Designing a minibinder against biotin carboxyl carrier protein

The target is the biotin carboxyl carrier protein of acetyl-CoA carboxylase from Pseudomonadota.

Target sequence: MDLSNDDIFKIVKIIEASGYDEVRLEVGDFKIHVRKHADGDAAVMPSGIAERRPLPSAPPPSPPPQEPPARSAAEEAPPDGAVVVRSPMLGTFYRAPSPGEKPFVEVGAKVVSDDTLCLVEVMKLFNSIKAGVSGTVVKILAENAAMVEHGQPLMYIRPD

Starting binder sequence: GNPIIDALEILLEFVRKNFDPDVLSDEIFDRYFGKNAIHEFYYRDEGGRMIRLLFNYRRPEPAPRSELLERKKTFIDLLKELLEIFKRNQ

In silico complex, binder last:
């Protein structure tokens, strides 16, 4: 897919009008990265840079419902001061971008606000759940490939 | 078809149907449209291609619900305008 310079200019104008600070649209080698910056070193037009996190791969619908253990009724109290990361919606929880890949985080991992903790899949769309704070993952409550409910605790993070 | 178009259409439908202010708690709605919101989505097409969509909206202050609703509308409008550009290149 090739966009003209006029199309790229229109995309930049649309993003500026929206108030969004950064937009990325990526598929394979095709990448559009538009970023606004307040201090005058604004990147006007991004170039393709192939620094990639691997593709998430939804596990195929797991055949037998693995008992969703500790799925809902057994919410443990968070440690003092911990931030609870909750699912924004009903969906399927994944700890890794694809089966067999290393999980995004493990207990003990240090994270910053923009770090991805997990995915929740709804309607073929995988939502990356960000940490939202800087801190350390203390506990992971949801099980990989298990269904999670709206508001269900997924992880505890001890803020810095 | 064009996988970016497909991804944007799915995301647009998702946002329109799923962020209902009458159903979502204020805390969850604020997480997606409020303070320092980052929207990152992956879509996998039938050919196995992965499409990454990231929208970053950094605001350090919390916002009232009426502003969060306006931000949702703005996001929907952004998706529609992007779709128009990509569809022209079909």
């Amino acid at each position: 897919m090739d966009l003209s310079n006029d199309d790229i200019f229109k995309i930049v104008k649309i993003i500026e009008a929206s108030g969004y600070d950064e937009v990325r649209l990526e598929v394979g080698d095709f990448k559009i990265h538009v970023r606004k910056h307040a201090d005058g070193d604004a990147a006007v037009m991004p170039s393709g840079i192939a620094e990639r996190r691997p593709l998430p791969s939804a596990p195929p619908p797991s055949p037998p419902p693995q008992e969703p253990p500790a799925r809902s009724a057994a919410e443990e109290a968070p440690p003092d001061g911990a931030v609870v990361v909750r699912s924004p919606m009903l969906g399927t929880f994944y700890r890794a971008p694809s089966p067999g890949e290393k999980p995004f985080v493990e207990v003990g991992a240090k994270v910053v606000s923009d770090d991805t903790l997990c995915l929740v899949e709804v309607m073929k769309l995988f939502n990356s759940i960000k940490a939202g704070v800087s801190g350390t993952v203390v506990k992971i409550l949801a099980e990989n490939a298990a269904m999670v409910e709206h508001g269900q605790p997924l992880m505890y993070i001890r803020p810095d | 078809g064009n996988p970016i178009i497909d991804a944007l259409e799915i995301l647009l439908e998702f946002v329109r149907k799923n962020f209902d202010p009458d159903v979502l708690s204020d805390e969850i709605f604020d997480r997606y449209f409020g303070k320092n919101a980052i929207h990152e989505f992956y879509y996998r097409d039938e050919g196995g291609r992965m499409i990454r969509l990231l929208f970053n909206y950094r605001r350090p202050e919390p916002a009232p619900r009426s502003e969060l609703l306006e931000r949702k509308k703005t996001f929907i409008d952004l998706l529609k305008e992007l779709l128009e550009i990509f569809k022209r290149n079909q």

All structures and binding effects described here are computed predictions rather than measurements.

Mutant 1. R52M/N56L/E81I removes three polar side chains from the starting binder, our first working design. In strand 2, R52 forms a salt bridge with target E26 and N56 hydrogen-bonds to target E22; in helix 3, E81 touches target I14. With these mutations, predicted affinity falls. The binder shifts: M52 only grazes the target, L56 pairs with target R24, and I81 meets target K10, I11 and I14. The lost polar contacts may help keep the strands aligned.

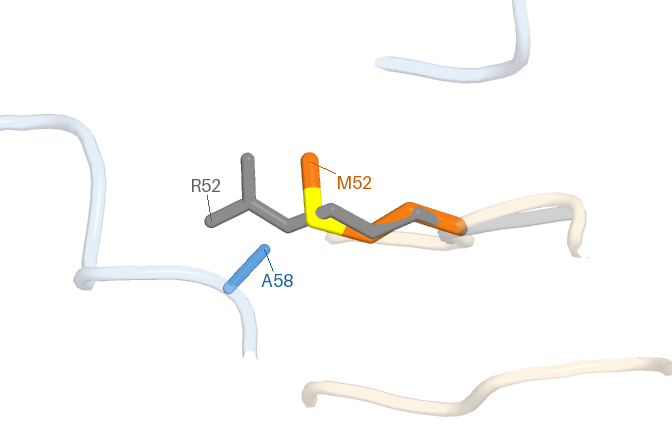
R52M near target A58, with the old binder laid onto the new pose, the old side chain gray, the new one orange and the target blue. Dashes in these pictures mark polar contacts in a single prediction; the discussion ignores those that don't recur across predictions.

Mutant 2. F75R/E81D/N89V alters helix 3, where F75 rests against target Y20, E81 touches target I14, and N89 hydrogen-bonds to target D7. Predicted engagement wanes sharply. No reliable bound arrangement emerges, so new contacts cannot be read. Placing a charge at an aromatic contact is one plausible cause.

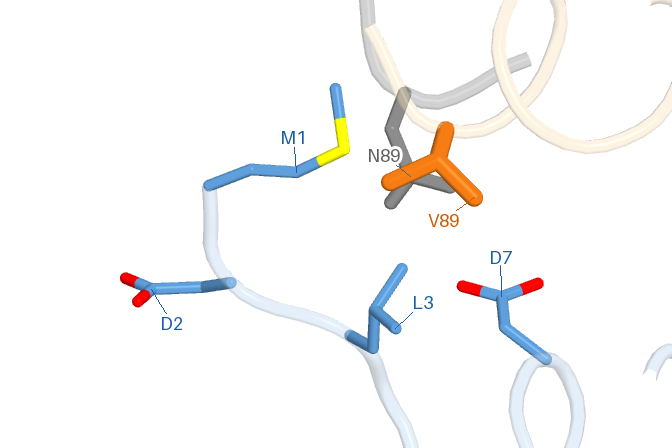
N89V beside target M1, D2, L3 and D7.

Mutant 3. R44I/L78Q changes R44 in strand 1, which only skims the target, and L78 in helix 3, which nestles among target I14, I15, S18 and Y20. The pair is predicted to render the binder far less potent. Its placement becomes uncertain. Polar glutamine probably suits the leucine's largely greasy site poorly, although R44I may contribute.

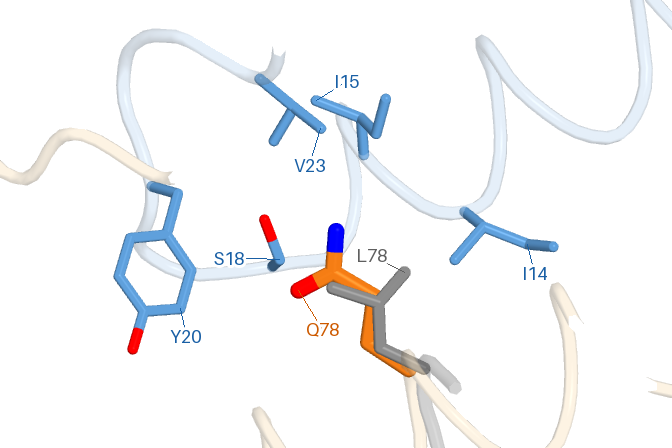
L78Q among target I14, I15, S18, Y20 and V23.

Mutant 4. N2K/Y43W replaces N2, which touches target M1, and Y43 in strand 1, which brushes target K124 and L125. Binding is predicted to stay about the same, and neither mutation is kept. K2 still meets target M1 and W43 leans on target L125, but contacts lost elsewhere may offset any gain.

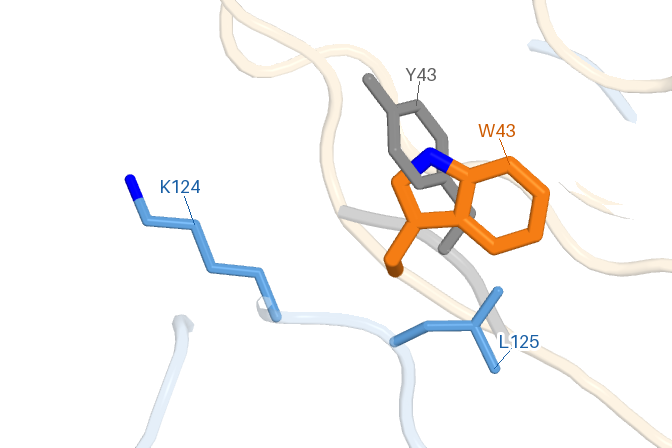
Y43W beside target K124 and L125.

Mutant 5. I28T/R31Y alters helix 2, where I28 lies against target P88 and H150, and R31 hydrogen-bonds to the backbone of target K130. The computed verdict is beneficial, and this becomes the working design. T28 hydrogen-bonds to target H150 and the backbone of target P88, while Y31 covers that proline. The two may be complementary, with threonine satisfying polar groups and the aromatic ring supplying nonpolar contact.

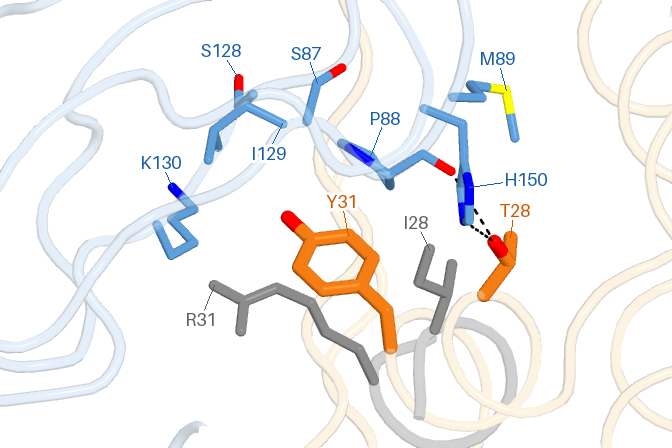
I28T/R31Y around target P88, M89, S128, K130 and H150.

Mutant 6. E40Q/R59E changes two salt-bridging residues: E40 in strand 1 pairs with target K130, and loop residue R59 with target D21. This form is predicted to perform far worse than the working design. Q40 keeps its backbone pairing with target S128 but loses the bridge, and E59 finds no lasting partner. Charge matching probably matters here, though the two losses cannot be separated.

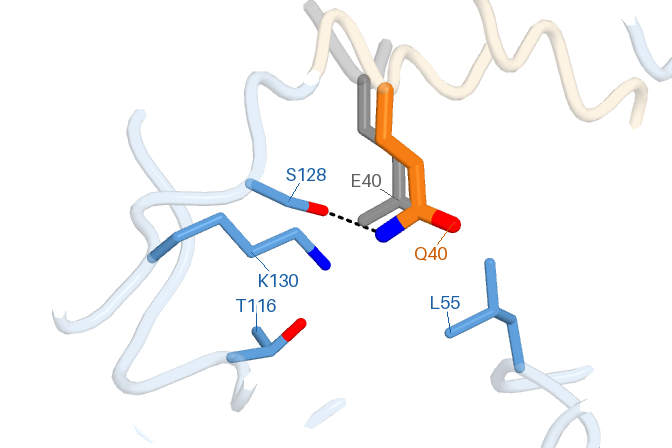
E40Q near target T116, S128 and K130.

Mutant 7. S25D/Y42F/N56R changes three hydrogen-bonding residues. Loop residue S25 bonds to target H150, Y42 in strand 1 pairs through its backbone with target F126, and N56 bonds to target D21 and E22. Predicted affinity holds about steady, so the working design stays. D25 lets go of the target, F42 keeps the backbone pairing, and R56 forms salt bridges with target E22 and D114. These bridges might be offset by the lost bond, or simply add little.

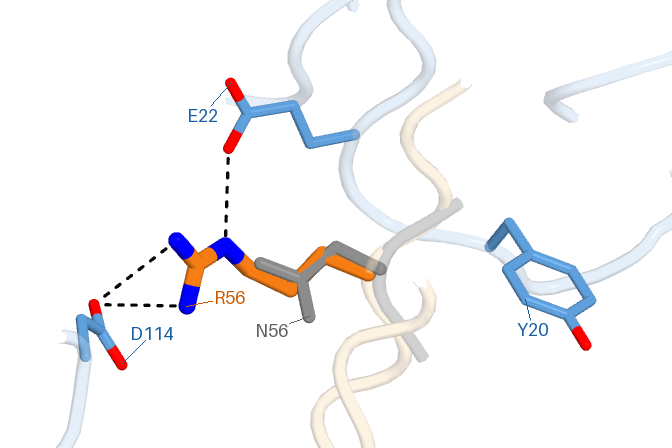
N56R near target Y20, E22 and D114.

Mutant 8. F19Y/L53W/F75L changes loop residue F19, strand residue L53 and helix residue F75, which touch target M89, L25 and Y20 respectively. Modelled engagement wanes. Y19 now meets target P88 and hydrogen-bonds to target N127, while W53 and L75 keep their predecessors' partners. Binder E13 and F14 lose target M123, suggesting that the resized side chains disturb the fit.

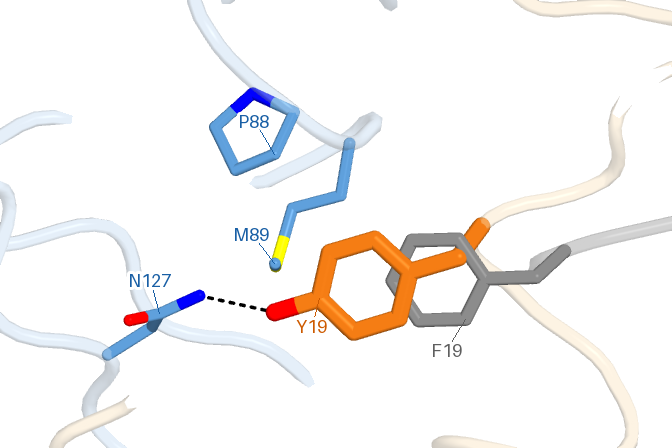
F19Y near target P88, M89 and N127, with the old binder laid onto the new pose.

Mutant 9. I10A/N56P replaces I10 in helix 1, which rests on target L125, and N56, whose backbone pairs with target D21 and E22. The binder is expected to become much less potent. A10 scarcely reaches its partner, and P56 loses the pairing. Proline lacks a backbone amide hydrogen, so it likely disrupts the strand edge, while alanine gives up hydrophobic contact.

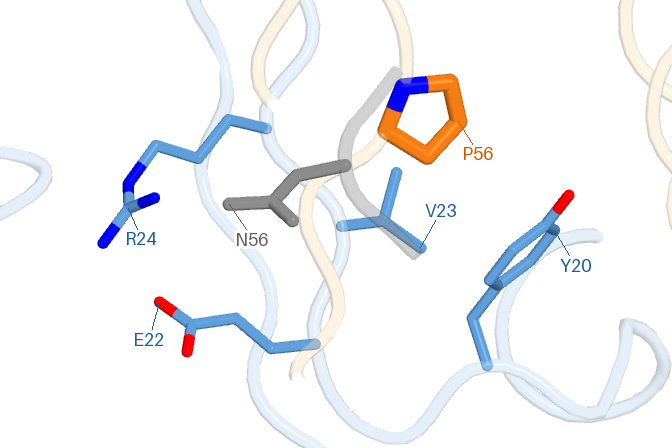
N56P beside target Y20, E22, V23 and R24.

Mutant 10. Y42F/N56R revisits the residues paired with target F126 and with target D21 and E22, this time leaving S25 alone. The prediction is an essentially unchanged binder, and the pair is not kept. The backbone bonds persist, and R56 again bridges to target E22 and D114. Comparison with mutant 7 suggests that S25D costs little, and that extra salt bridges need not bring a net gain.

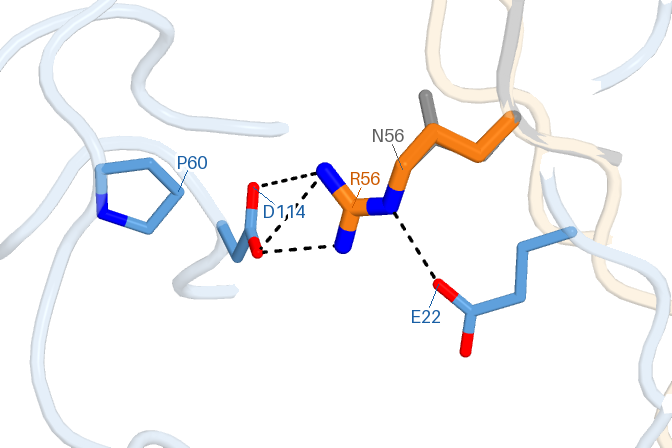
N56R near target E22, P60 and D114.

Mutant 11. R52Q/L53V alters neighbours in strand 2. R52 bridges to target E26 despite the nearby positive charge of target R24, and L53 touches target L25. The computed verdict is detrimental. Q52 retains only the backbone pairing, while V53 still reaches target L25. As in mutant 1, losing the salt bridge is a plausible cause, though the smaller valine may contribute.

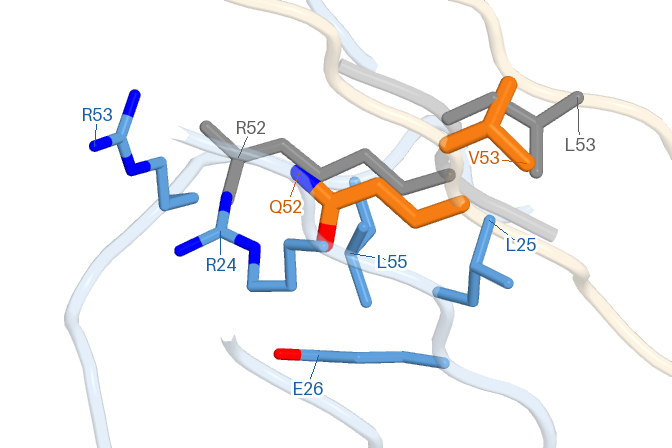
R52Q/L53V beside target R24, L25 and E26.

Mutant 12. F75Q/I85V changes F75, next to target Y20, and I85, which lies along target D7, K10, I11 and I14. This form is predicted to fare much worse than the working design. No trustworthy complex is available to inspect. Both mutations remove nonpolar surface from helix 3, which may loosen its seating.

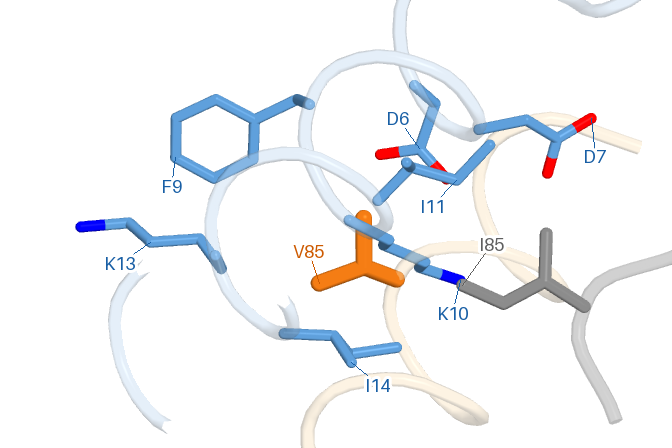
I85V near target D7, K10, I11 and I14, with the mutant laid onto the earlier design's pose.

Mutant 13. E40W/N56L/I85F replaces E40, bonded to target S128 and K130, N56, bonded to target D21 and E22, and I85 on the target helix. Predicted affinity falls steeply. The binder moves, and W40 makes only glancing contact, whereas L56 keeps its backbone bonds and F85 its neighbours. Together with mutant 6, this points to the loss of E40 without isolating it.

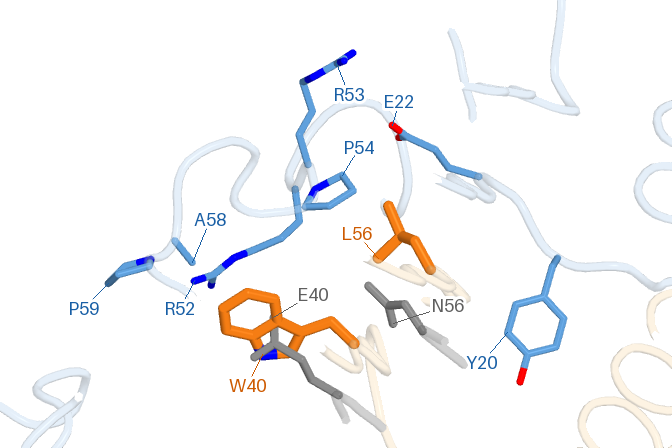
E40W/N56L with target Y20, E22, A58 and P59.

Mutant 14. I10M/S25N changes the binder's contacts with target L125 and H150 respectively. Predicted engagement persists about unchanged, and the working design stays. M10 reaches target M123 as well as L125, and N25 preserves the hydrogen bond. Both replacements seem to do much the same job as the originals.

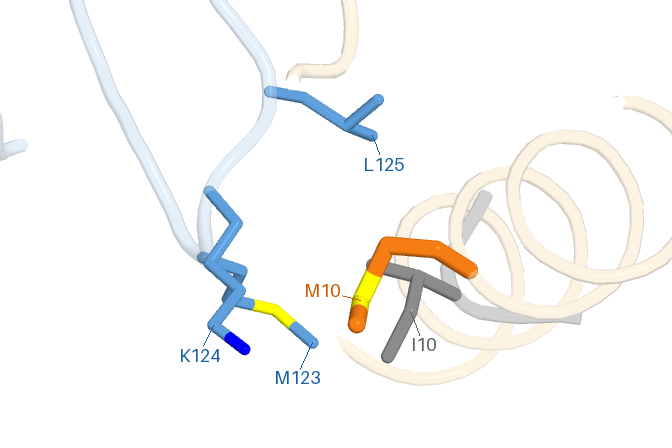
I10M beside target M123, K124 and L125.

Mutant 15. N2F/L54T/L82N changes N2 beside target M1, L54 in strand 2 against target E22 and R24, and L82 in helix 3 against target I11. The binder is predicted to become far less potent. It cannot be placed with confidence. Asparagine on the hydrophobic face of helix 3 is a reasonable suspect, echoing mutant 3, but the other mutations may share the blame.

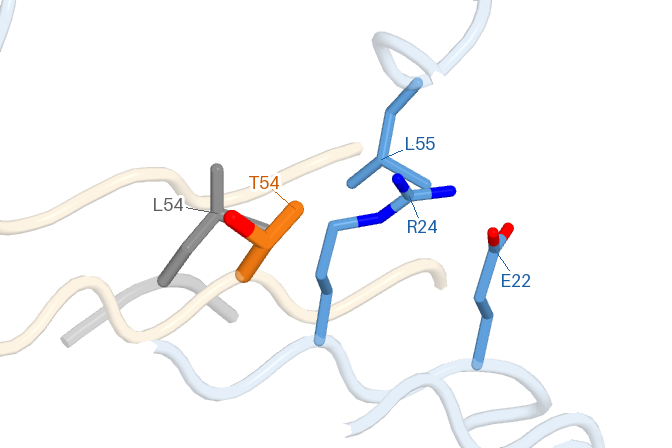
L54T near target E22, R24 and L55.

Mutant 16. H39N/N56R/F75Y changes H39 in strand 1, which grazes target Y20, N56, which bonds to target D21 and E22, and F75, which rests on target Y20. The prediction is a better binder, and it becomes the working design. N39 and Y75 keep similar contacts, R56 bridges to target D114, and binder Y32 and I38 gain target N127 and K130 respectively. N56R brings no gain in mutants 7 and 10, so the other mutations or the combination may be responsible; the contacts do not settle this.

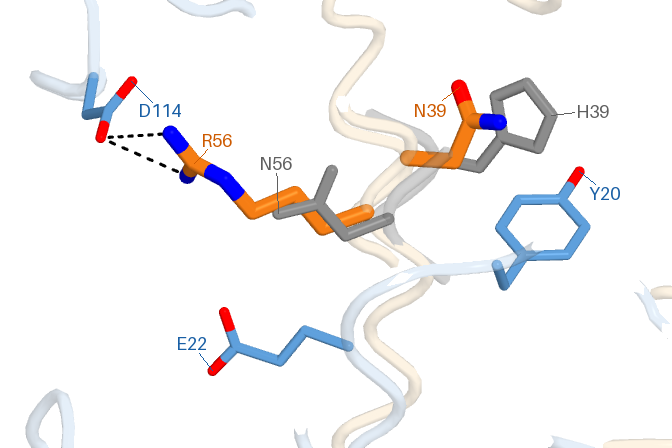
H39N/N56R near target Y20, E22 and D114.

Mutant 17. P3G/Y75D replaces P3 in helix 1, which touches target V27, and Y75, which lies against target Y20. The computed verdict is unfavorable. G3 loses steady contact, while D75 still touches target Y20 and adds a hydrogen bond to it. That bond may not repay the loss of an aromatic ring, and glycine may also loosen the start of helix 1.

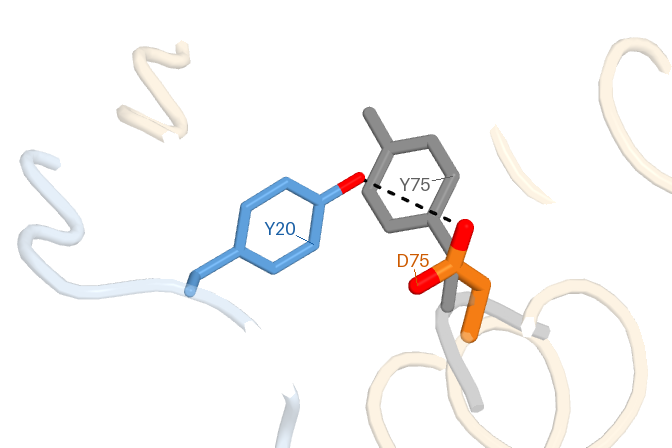
Y75D beside target Y20.

Mutant 18. F55V/R56H/I85R changes F55, against target Y20 and V23, R56, bridged to target D114, and I85, against target D7, K10 and I11. This form is predicted to perform far worse than the working design. The binder repositions, V55 hardly makes contact, and H56 pairs with target R24. R85 gains a salt bridge to target D7 but sits near the like charge of target K10. Lost hydrophobic contact and altered strand pairing probably outweigh the new bridge.

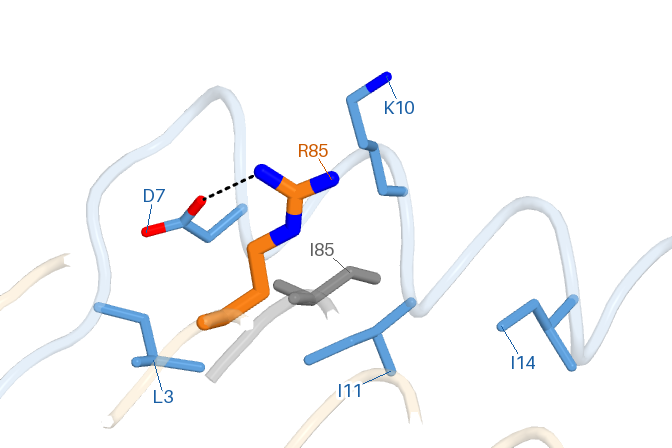
I85R among target L3, D7, K10, I11 and I14.

The best design overall is mutant 16, which carries I28T/R31Y/H39N/N56R/F75Y. It is predicted to bind far better than the starting binder, and its interface is modelled with confidence.

Final sequence: GNPIIDALEILLEFVRKNFDPDVLSDETFDYYFGKNAINEFYYRDEGGRMIRLLFRYRRPEPAPRSELLERKKTYIDLLKELLEIFKRNQ

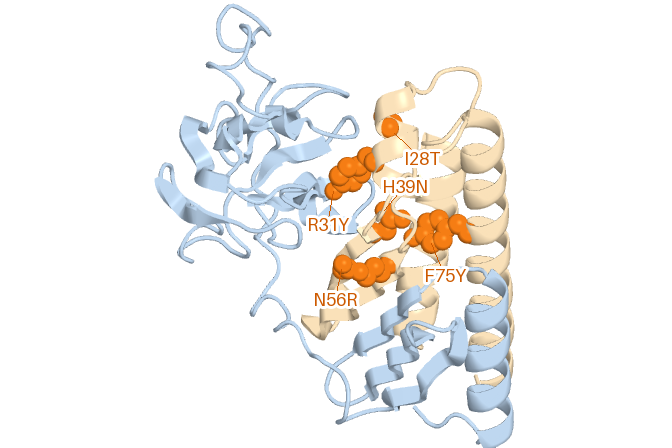
The whole final complex, with the target pale blue, the binder pale orange and the side chains that differ from the start as orange spheres.

The predictions favor a binder that pairs with two target strands and covers the nonpolar surfaces nearby, although grouped mutations make each position's role an inference. Binder positions 40 and 42 pair with target S128 and F126, while 52, 54 and 56 run along target D21 to E26. Complementary charges accompany this pairing: binder E40, R52 and R59 face target K130, E26 and D21 respectively. Binder position 56 accepts asparagine or arginine.

Hydrophobic side chains are favored at binder 55 and at 78, 82 and 85 along the target helix, with an aromatic ring at 75 against target Y20. Around target P88 and H150, the preferred combination is a small hydrogen-bonding residue at binder 28 and tyrosine at 31. Binder position 10 takes isoleucine or methionine against target L125, and binder positions 2, 25, 42 and 43 tolerate some variation. The predictions argue against proline in the paired strand, removing the original salt bridges at 40, 52 and 59, and replacing the hydrophobic contacts of helix 3 with charged or amide side chains.